Designing a minibinder against NAD(P)H-hydrate epimerase

The target is NAD(P)H-hydrate epimerase from Fusarium vanettenii.

Target sequence: MAIKTLGAKAAAALDQELMSTGAFSIDQLMELAGLAVSQAVYRLQPLESGRRILVACGPGNNGGDGLVAARHLRHYGYNPTVFYPKRSKNDLYQRLAKQLEDLDVPFVDDFSSAVSSTDHIVDAIFGFSFSGEVREPFPAVIQALQETKLPVTSVDAPSSWDIENGPPESGLGSSFMPTALVSLTAPKPLVNHFRGRHFIGGRFVTPAIASKYGFEVPEYKGIDQVVEVETTGQKL

Starting binder sequence: SELDRFIRELFNMIQDADLDDFDLSKLNPDDFDLSDEDRQIVEEAYQQAEQIAQANGGQGQFSINDPLFADFFLRHLIALRQ

Co-folded model of the target and the binder:
Amino acid sequence: MAIKTLGAKAAAALDQELMSTGAFSIDQLMELAGLAVSQAVYRLQPLESGRRILVACGPGNNGGDGLVAARHLRHYGYNPTVFYPKRSKNDLYQRLAKQLEDLDVPFVDDFSSAVSSTDHIVDAIFGFSFSGEVREPFPAVIQALQETKLPVTSVDAPSSWDIENGPPESGLGSSFMPTALVSLTAPKPLVNHFRGRHFIGGRFVTPAIASKYGFEVPEYKGIDQVVEVETTGQKL
Amino acid sequence: SELDRFIRELFNMIQDADLDDFDLSKLNPDDFDLSDEDRQIVEEAYQQAEQIAQANGGQGQFSINDPLFADFFLRHLIALRQ
């Protein structure tokens, strides 16, 4: 049974409602989003299988989710490293970076070297807002992501994919298929093109809100902040 | 379309923000030949992002030159464009 997705207009309206009548701040939502991502990585990369996690962060909100995830992973006992080449001047992101620095999480300048020294990659470069050309230094990063044999977990969207239409038809990112995808708040139509392991996070969405927007909240177990769901794109 | 070009320019500004102070005033809708419908989309997306910025700008302060709020402006543009 195919999961219901939330198109871009409805997804943006849902985010707006959460931060208005829903009374969430962006800090609260980003913390919960990064927590969900960290739990997905915990399931995908057991500590005994390798503790090194490379988190690639873009300059926007998707990168912020990645920074939060890296912090939680450090507390779980992983050894995250962060590639954050275009640091935002926004106070929230600066505070997130400081929190990682205070935990002695390394920030690396050379993505290729970092890939050689990790067990799992978190793609937190571009998400919902991706809408144009991939600019330096990220083209080489995305090329590496689509070529690597290491497991890759993408946050909200595989970087370079369109939120509605999935991967580009040609060029950079057209062959990028991450190992896992974590849809945040609600799955978007791009999940119909995704063939890896699919997780949904965003336990702050109540059944009443989900019903208003025409999708169902997945059934979370216990204290889980993420749920693995059946992958839509594998139905051939 | 001119709206698609506006969206790409905003995305580029966000991608490049780490080197210079981000300055949203450098992206003026009047420099684009927007239809009335597209101009209303830009105005609505800006108002939505402004509401989020006001709620999250810490103690009521708002910064139009904050990439965080420009990202929400961009999200609403993408959403409203269809």

All structures and effects described here are computed, not measured: each effect comes from comparing the modelled interface of one design with that of another.

1. The first mutant carries two changes in the binder's helix 1, N12F and D16E. Predicted affinity is higher than for the starting design, so F12 and E16 both enter the working design. N12 packs on the target's R135, and F12 still does. D16 forms salt bridges with the target's K86 and R135, whereas E16 keeps only the one with K86. Elsewhere, the binder's D20 gains a salt bridge with K89, and I78 now packs on F128. A likely contribution is the larger surface that F12 offers R135, though the two changes are not separated.

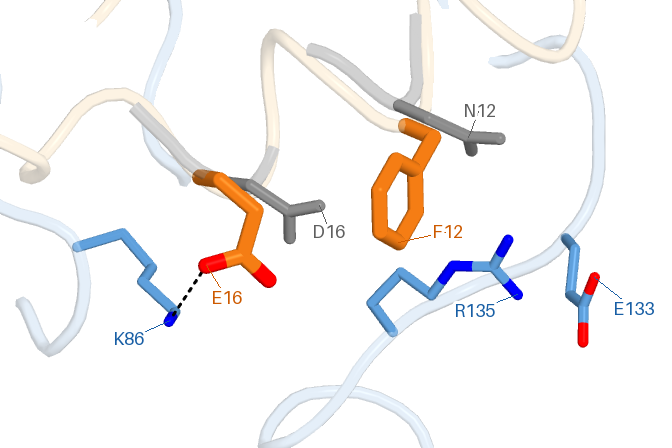
Close-up of N12F and D16E near target residues K86, E133 and R135, with the old side chains in gray, the new ones in orange and the target in blue. These views use one predicted model apiece and draw its polar contacts as dashes; some don't hold up in repeat predictions, and the text doesn't count them.

2. The next mutant combines F11Q in helix 1 with L68M in helix 3. The pair is predicted to weaken binding greatly, and the working design stays as it was. F11 packs on the target's F126, F130, S131, G132 and E133, while L68 packs on I26 and N90. With both changed, the model no longer settles on a reliable placement for the binder, so no new contacts can be read. Replacing an aromatic side chain with a polar one beside F126 and F130 is a plausible cause, but L68M is not ruled out here.

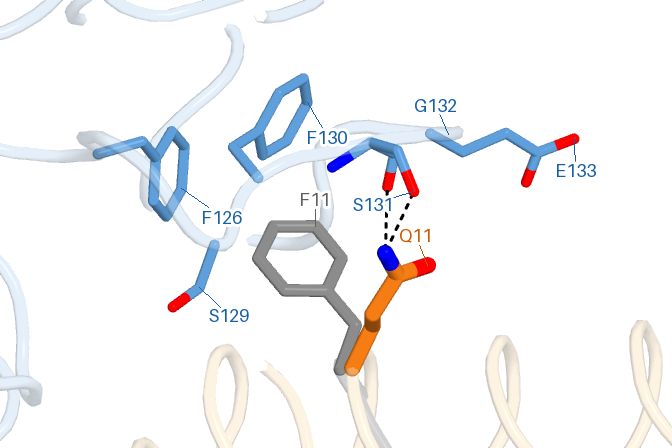
Close-up of F11Q, with target residues F126, S129, F130, S131, G132 and E133.

3. Here F72K, in helix 3, is paired with Q82Y in the loop at the binder's C-terminal end. The mutant is predicted to be strongly deleterious and is set aside. F72 packs on the target's M19, I26 and N61; Q82 makes only slight contact with A8 and E164. The modelled complex loses its defined interface. A charged lysine is probably a poor substitute for phenylalanine against the nonpolar M19 and I26, although Q82Y changes at the same time.

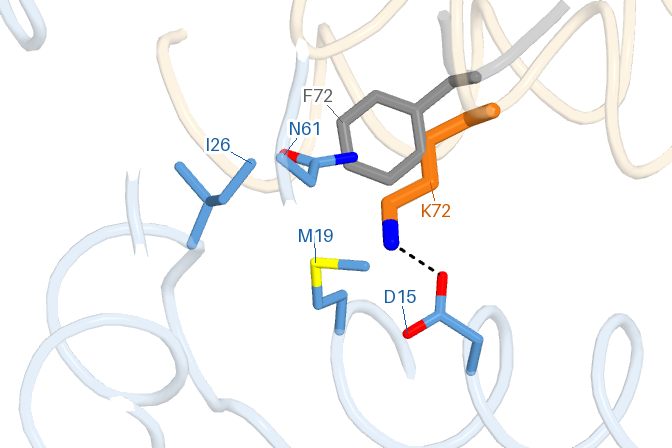
Close-up of F72K, with target residues D15, M19, I26 and N61.

4. F11Q and L68M return, now joined by N56Q in helix 2. Predicted affinity is lower than for the working design, which is kept, but the loss is smaller than for the same pair without N56Q. Q11 holds on to F130 and S131 and its side chain hydrogen-bonds to the backbone of S131 and E133, but its packing on F126 and G132 is gone. Q56 reaches the backbone of M19, F24 and I26, where N56 reaches only that of I26. M68 adds L92 and Y93 to the I26 and N90 contacts of L68. E16 loses its salt bridge with K86. The comparison with mutant 2 suggests that N56Q helps in this setting, perhaps because the longer amide finds more polar partners.

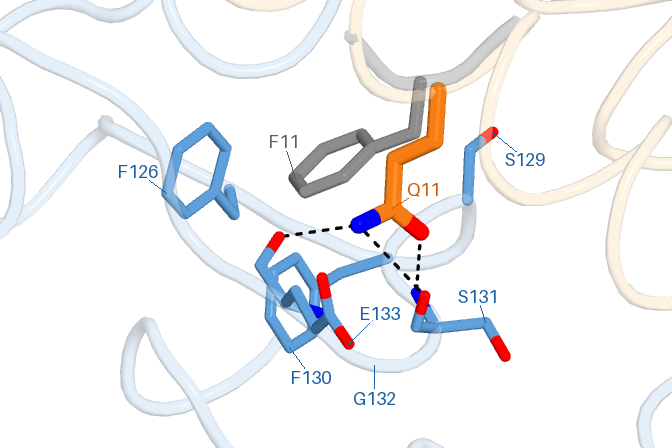
Close-up of F11Q in the mutant that also carries N56Q and L68M, with target residues F126, S129, F130, S131, G132 and E133.

5. Three changes come together: F11V and Q15N in helix 1, and D71Q in helix 3. Predicted affinity is much lower, and none is retained. In the working design, Q15 packs on the target's F126, V134 and R135 and its side chain hydrogen-bonds to the backbone of E133 and R135. D71 hydrogen-bonds to N61 and S129. The mutant has no dependable modelled pose, so the loss cannot be divided among the three. Valine is smaller than phenylalanine and may cover the F126 and F130 surface less well.

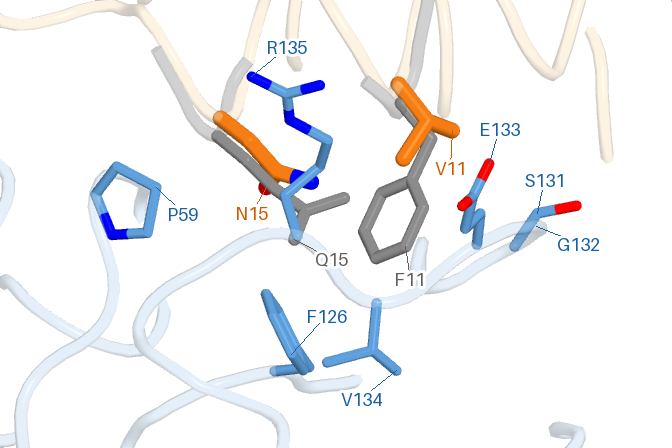
Close-up of F11V and Q15N, with target residues P59, F126, S131, G132, E133, V134 and R135.

6. This mutant has F11L in helix 1, D18G in the following loop and D71W in helix 3. Together they are predicted to weaken binding greatly, and the working design is unchanged. L11 is left with slight contact to F128, F130 and E133. D18 packs on the target's K86 and R87, but G18 keeps only a backbone-to-backbone hydrogen bond with R87. W71 packs on G60, N61 and F128, without the hydrogen bonds that D71 makes to N61 and S129. Q15 also loses its bond to the backbone of E133. Bulk at position 71 seems not to replace the lost polar contacts, though all three sites change.

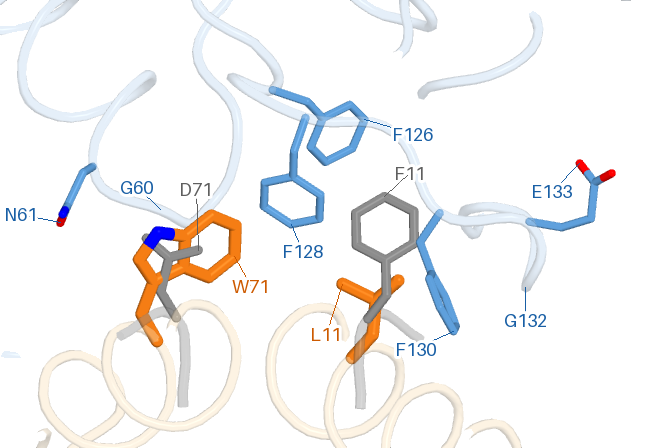
Close-up of F11L and D71W, with target residues G60, N61, F126, F128, F130, G132 and E133.

7. N56F in helix 2 is tested with L68F and L74I in helix 3. The result is predicted to be strongly deleterious, and all three are dropped. N56 contacts I26, L68 packs on I26 and N90, and L74 packs on S129. None of these contacts can be traced in the mutant, whose binding pose is uncertain. One reasonable inference is that F56 cannot make the side-chain hydrogen bond that N56 gives to the backbone of I26.

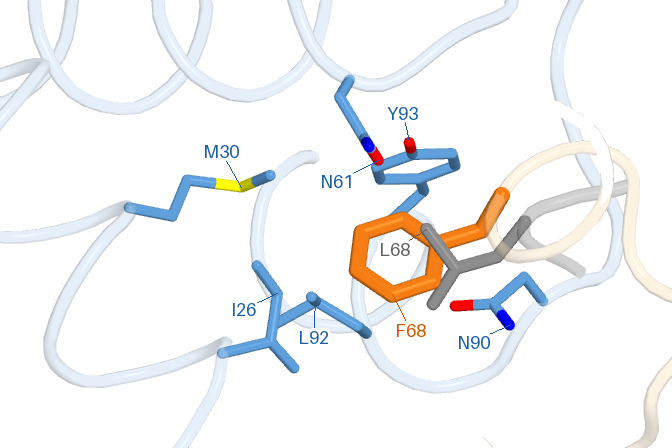
Close-up of L68F, with target residues I26, M30, N61, N90, L92 and Y93.

8. Two loop changes, F62E and D66E, accompany F72Y in helix 3. Predicted affinity falls by a large margin, so the working design stands. F62 touches N90 only lightly, and E62 has no lasting contact. E66 keeps the hydrogen bond to N90 but not the packing. Y72 still packs on M19 and I26 but loses N61, while D71 loses its bond to the backbone of N61. The contacts do not show which change matters most.

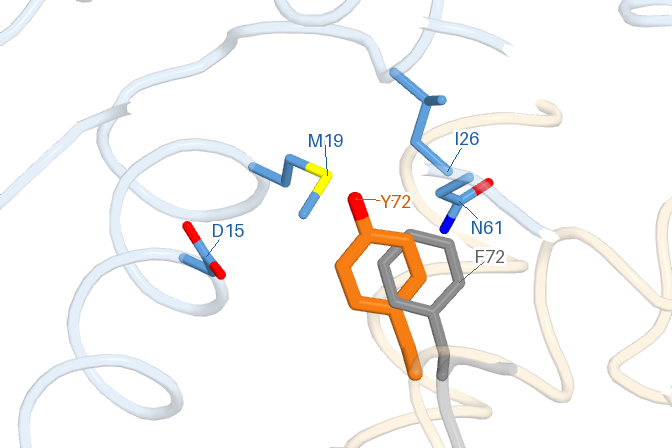
Close-up of F72Y, with target residues D15, M19, I26 and N61.

9. F12S and Q15T in helix 1 are combined with I52Y in helix 2. The set is predicted to be strongly deleterious and is not carried forward. F12 packs on R135, Q15 bonds to the backbone of E133 and R135, and I52 packs on Q16 and M19. The model gives the altered binder no trustworthy pose. Serine and threonine are both smaller than the side chains they replace, which may leave this edge of the target poorly covered, but I52Y could also contribute.

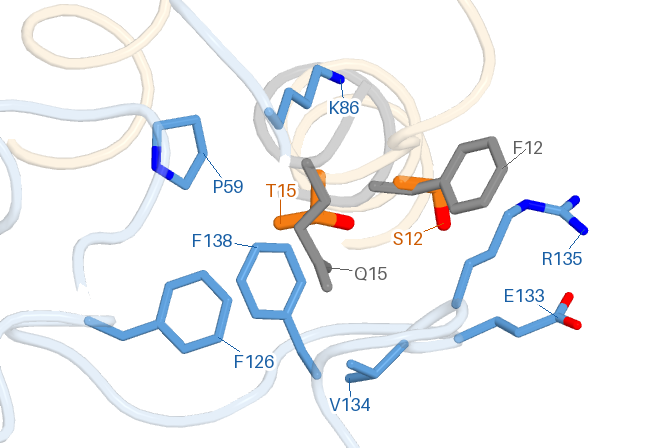
Close-up of F12S and Q15T, with target residues P59, K86, F126, E133, V134, R135 and F138.

10. E16D restores the original aspartate in helix 1, alongside N56Q and L68M. Predicted affinity is higher, and D16, Q56 and M68 join F12 in the working design. D16 makes only light contact with K86 and R135, so the gain does not come with a stronger salt bridge there. Q56 again hydrogen-bonds to the backbone of M19, F24 and I26, and M68 packs on I26, N90, L92 and Y93. Mutant 4 has these same two residues but with Q11 and E16, which suggests that F11 is worth keeping, though position 16 differs too.

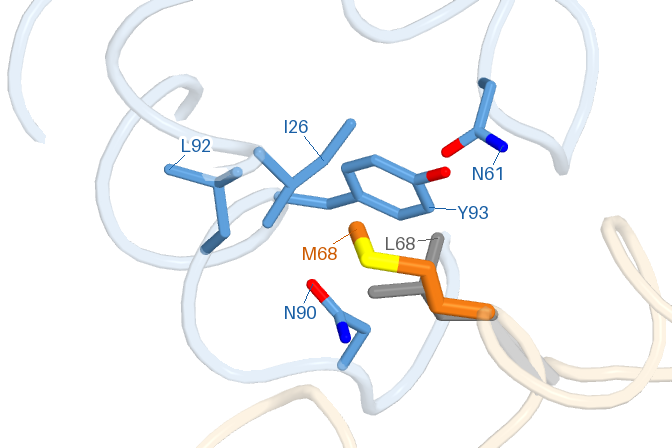
Close-up of L68M, with target residues I26, N61, N90, L92 and Y93.

11. Two helix 3 changes, D71S and H76Y, are made together. They are predicted to weaken binding, and D71 and H76 remain. S71 merely grazes G60, losing the hydrogen bonds of D71 to N61 and S129. Y76 packs on A12 just as H76 does. D16 gains a salt bridge with K86, yet F11 loses S131 and M68 loses L92. The smaller, uncharged serine probably accounts for part of the loss.

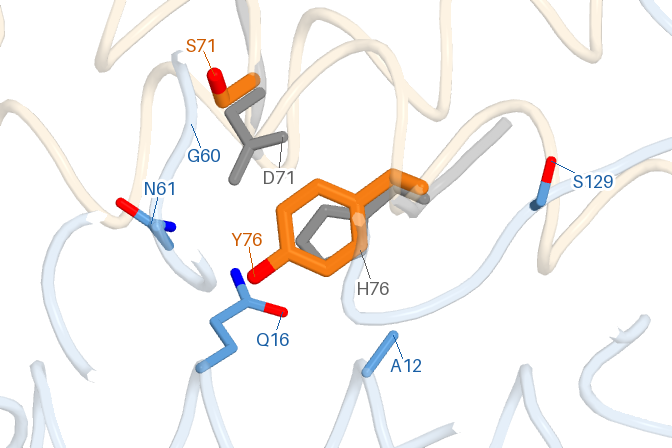
Close-up of D71S and H76Y, with target residues A12, Q16, G60, N61 and S129.

12. The changes are D20W in a loop, Q51T in helix 2 and M68V in helix 3. Predicted affinity is lower, and the working design is kept. W20 gives up the salt bridge of D20 with K89; T51 gives up the hydrogen bond of Q51 to Q16. V68 packs on N90 and Y93 but no longer on I26 or L92, as might be expected of a shorter side chain. The three losses occur together and cannot be ranked.

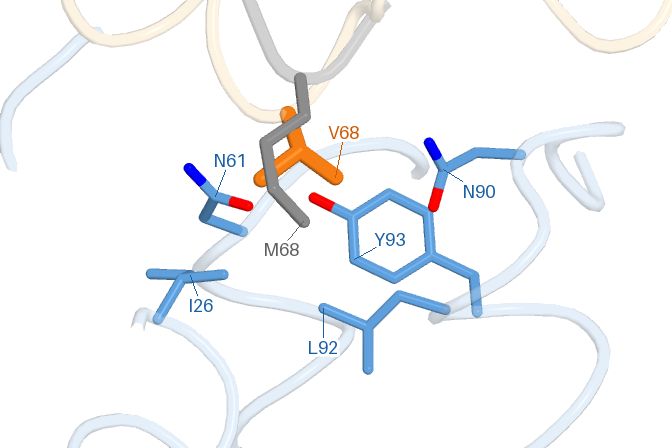
Close-up of M68V, with target residues I26, N61, N90, L92 and Y93.

13. I52D and Q56M in helix 2 join P67R at the start of helix 3. Binding is predicted to be far weaker, and all three are rejected. I52 packs on Q16 and M19, Q56 bonds to the backbone of M19, F24 and I26, and P67 lightly touches S88. No reliable interface remains in the model. A charged aspartate is likely to suit M19 less well than isoleucine, but the other changes may share the blame.

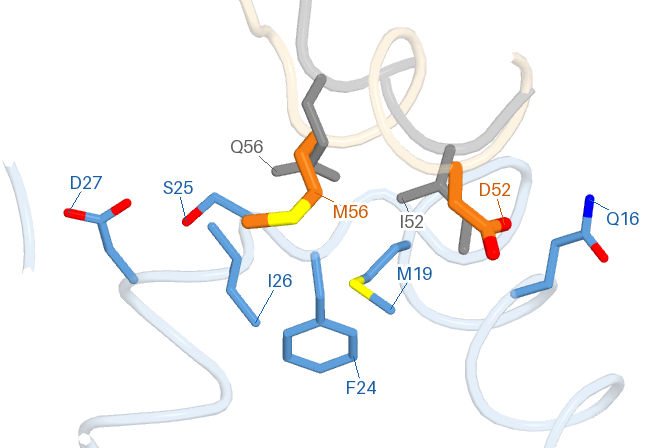
Close-up of I52D and Q56M laid onto the earlier design's pose, with target residues Q16, M19, F24, S25, I26 and D27.

14. L10V in helix 1, L19E in a loop and R75M in helix 3 form the next mutant. It is predicted to strengthen binding, and V10, E19 and M75 are carried forward. Residue 10 has no lasting target contact before or after, and residue 19 only brushes K89 in both designs. R75 forms a salt bridge with D15 and packs on F128; M75 gives up the charge pairing but packs on A12, D15 and F128. Q48 gains a side-chain hydrogen bond to Q16. The nonpolar methionine may suit A12 and F128 better, although its effect is not isolated.

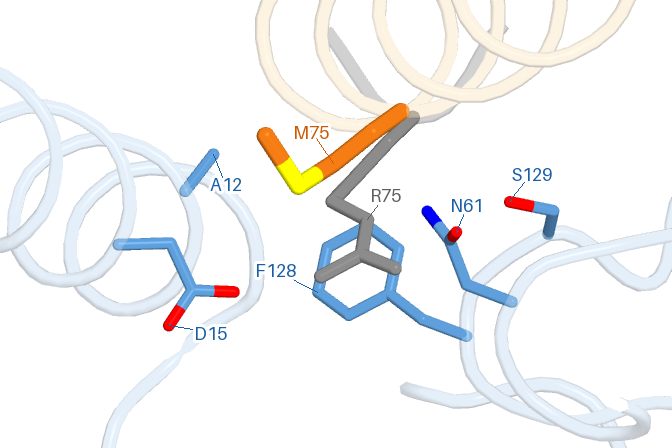
Close-up of R75M, with target residues A12, D15, N61, F128 and S129.

15. D18S in a loop is combined with M75E and A79I in helix 3. The mutant is predicted to be strongly deleterious, and the working design is left intact. S18 still packs on K86 and R87, and I79 packs more fully than A79, on A8, A12 and F128. E75, however, places a negative charge close to the target's D15, a probable source of repulsion. Q48 also loses both hydrogen bonds to Q16.

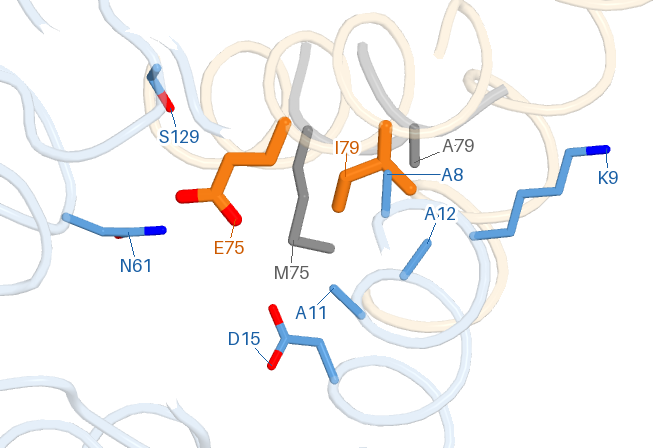
Close-up of M75E and A79I, with target residues A8, K9, A11, A12, D15, N61 and S129.

The best design is therefore mutant 14, with a predicted affinity much higher than the start. It differs by L10V, N12F, L19E, N56Q, L68M and R75M; position 16 is again the original aspartate.

Final binder sequence: SELDRFIREVFFMIQDADEDDFDLSKLNPDDFDLSDEDRQIVEEAYQQAEQIAQAQGGQGQFSINDPMFADFFLMHLIALRQ

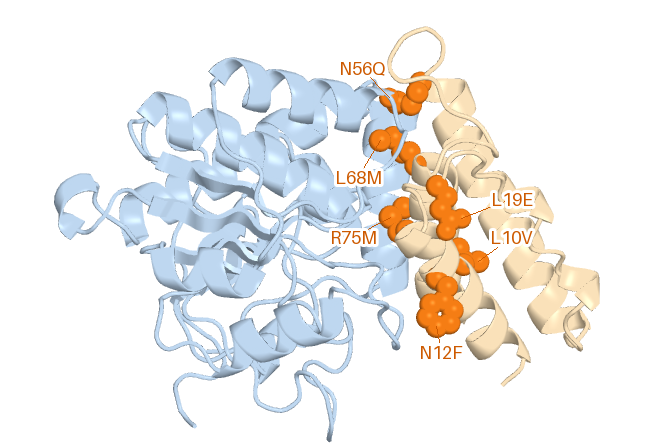
The whole final complex, with the target in pale blue, the binder in pale orange and the side chains that differ from the start as orange spheres.

What this target wants from a binder

The predictions favor an aromatic side chain at binder position 11, against the target's F126 and F130: glutamine, valine and leucine all accompany losses. Phenylalanine is also favored at 72, facing M19 and I26, where lysine and tyrosine fare badly in combination. Isoleucine at 52 is the safer choice beside M19.

Polar groups matter where they have defined partners. Q15 reaches the backbone of E133 and R135, Q56 that of M19, F24 and I26, and D71 bonds to N61 and S129. No replacement tried at 15 or 71 improves the prediction, though none was tested alone. An acid at 16 suits the positive K86 and R135, and both aspartate and glutamate appear in improved designs.

At 68, a flexible, nonpolar methionine is favored near I26, L92 and Y93. At 75, methionine fits A12 and F128, and a negative charge beside D15 is best avoided. Because most changes came in groups, these are preferences to test singly, not settled rules.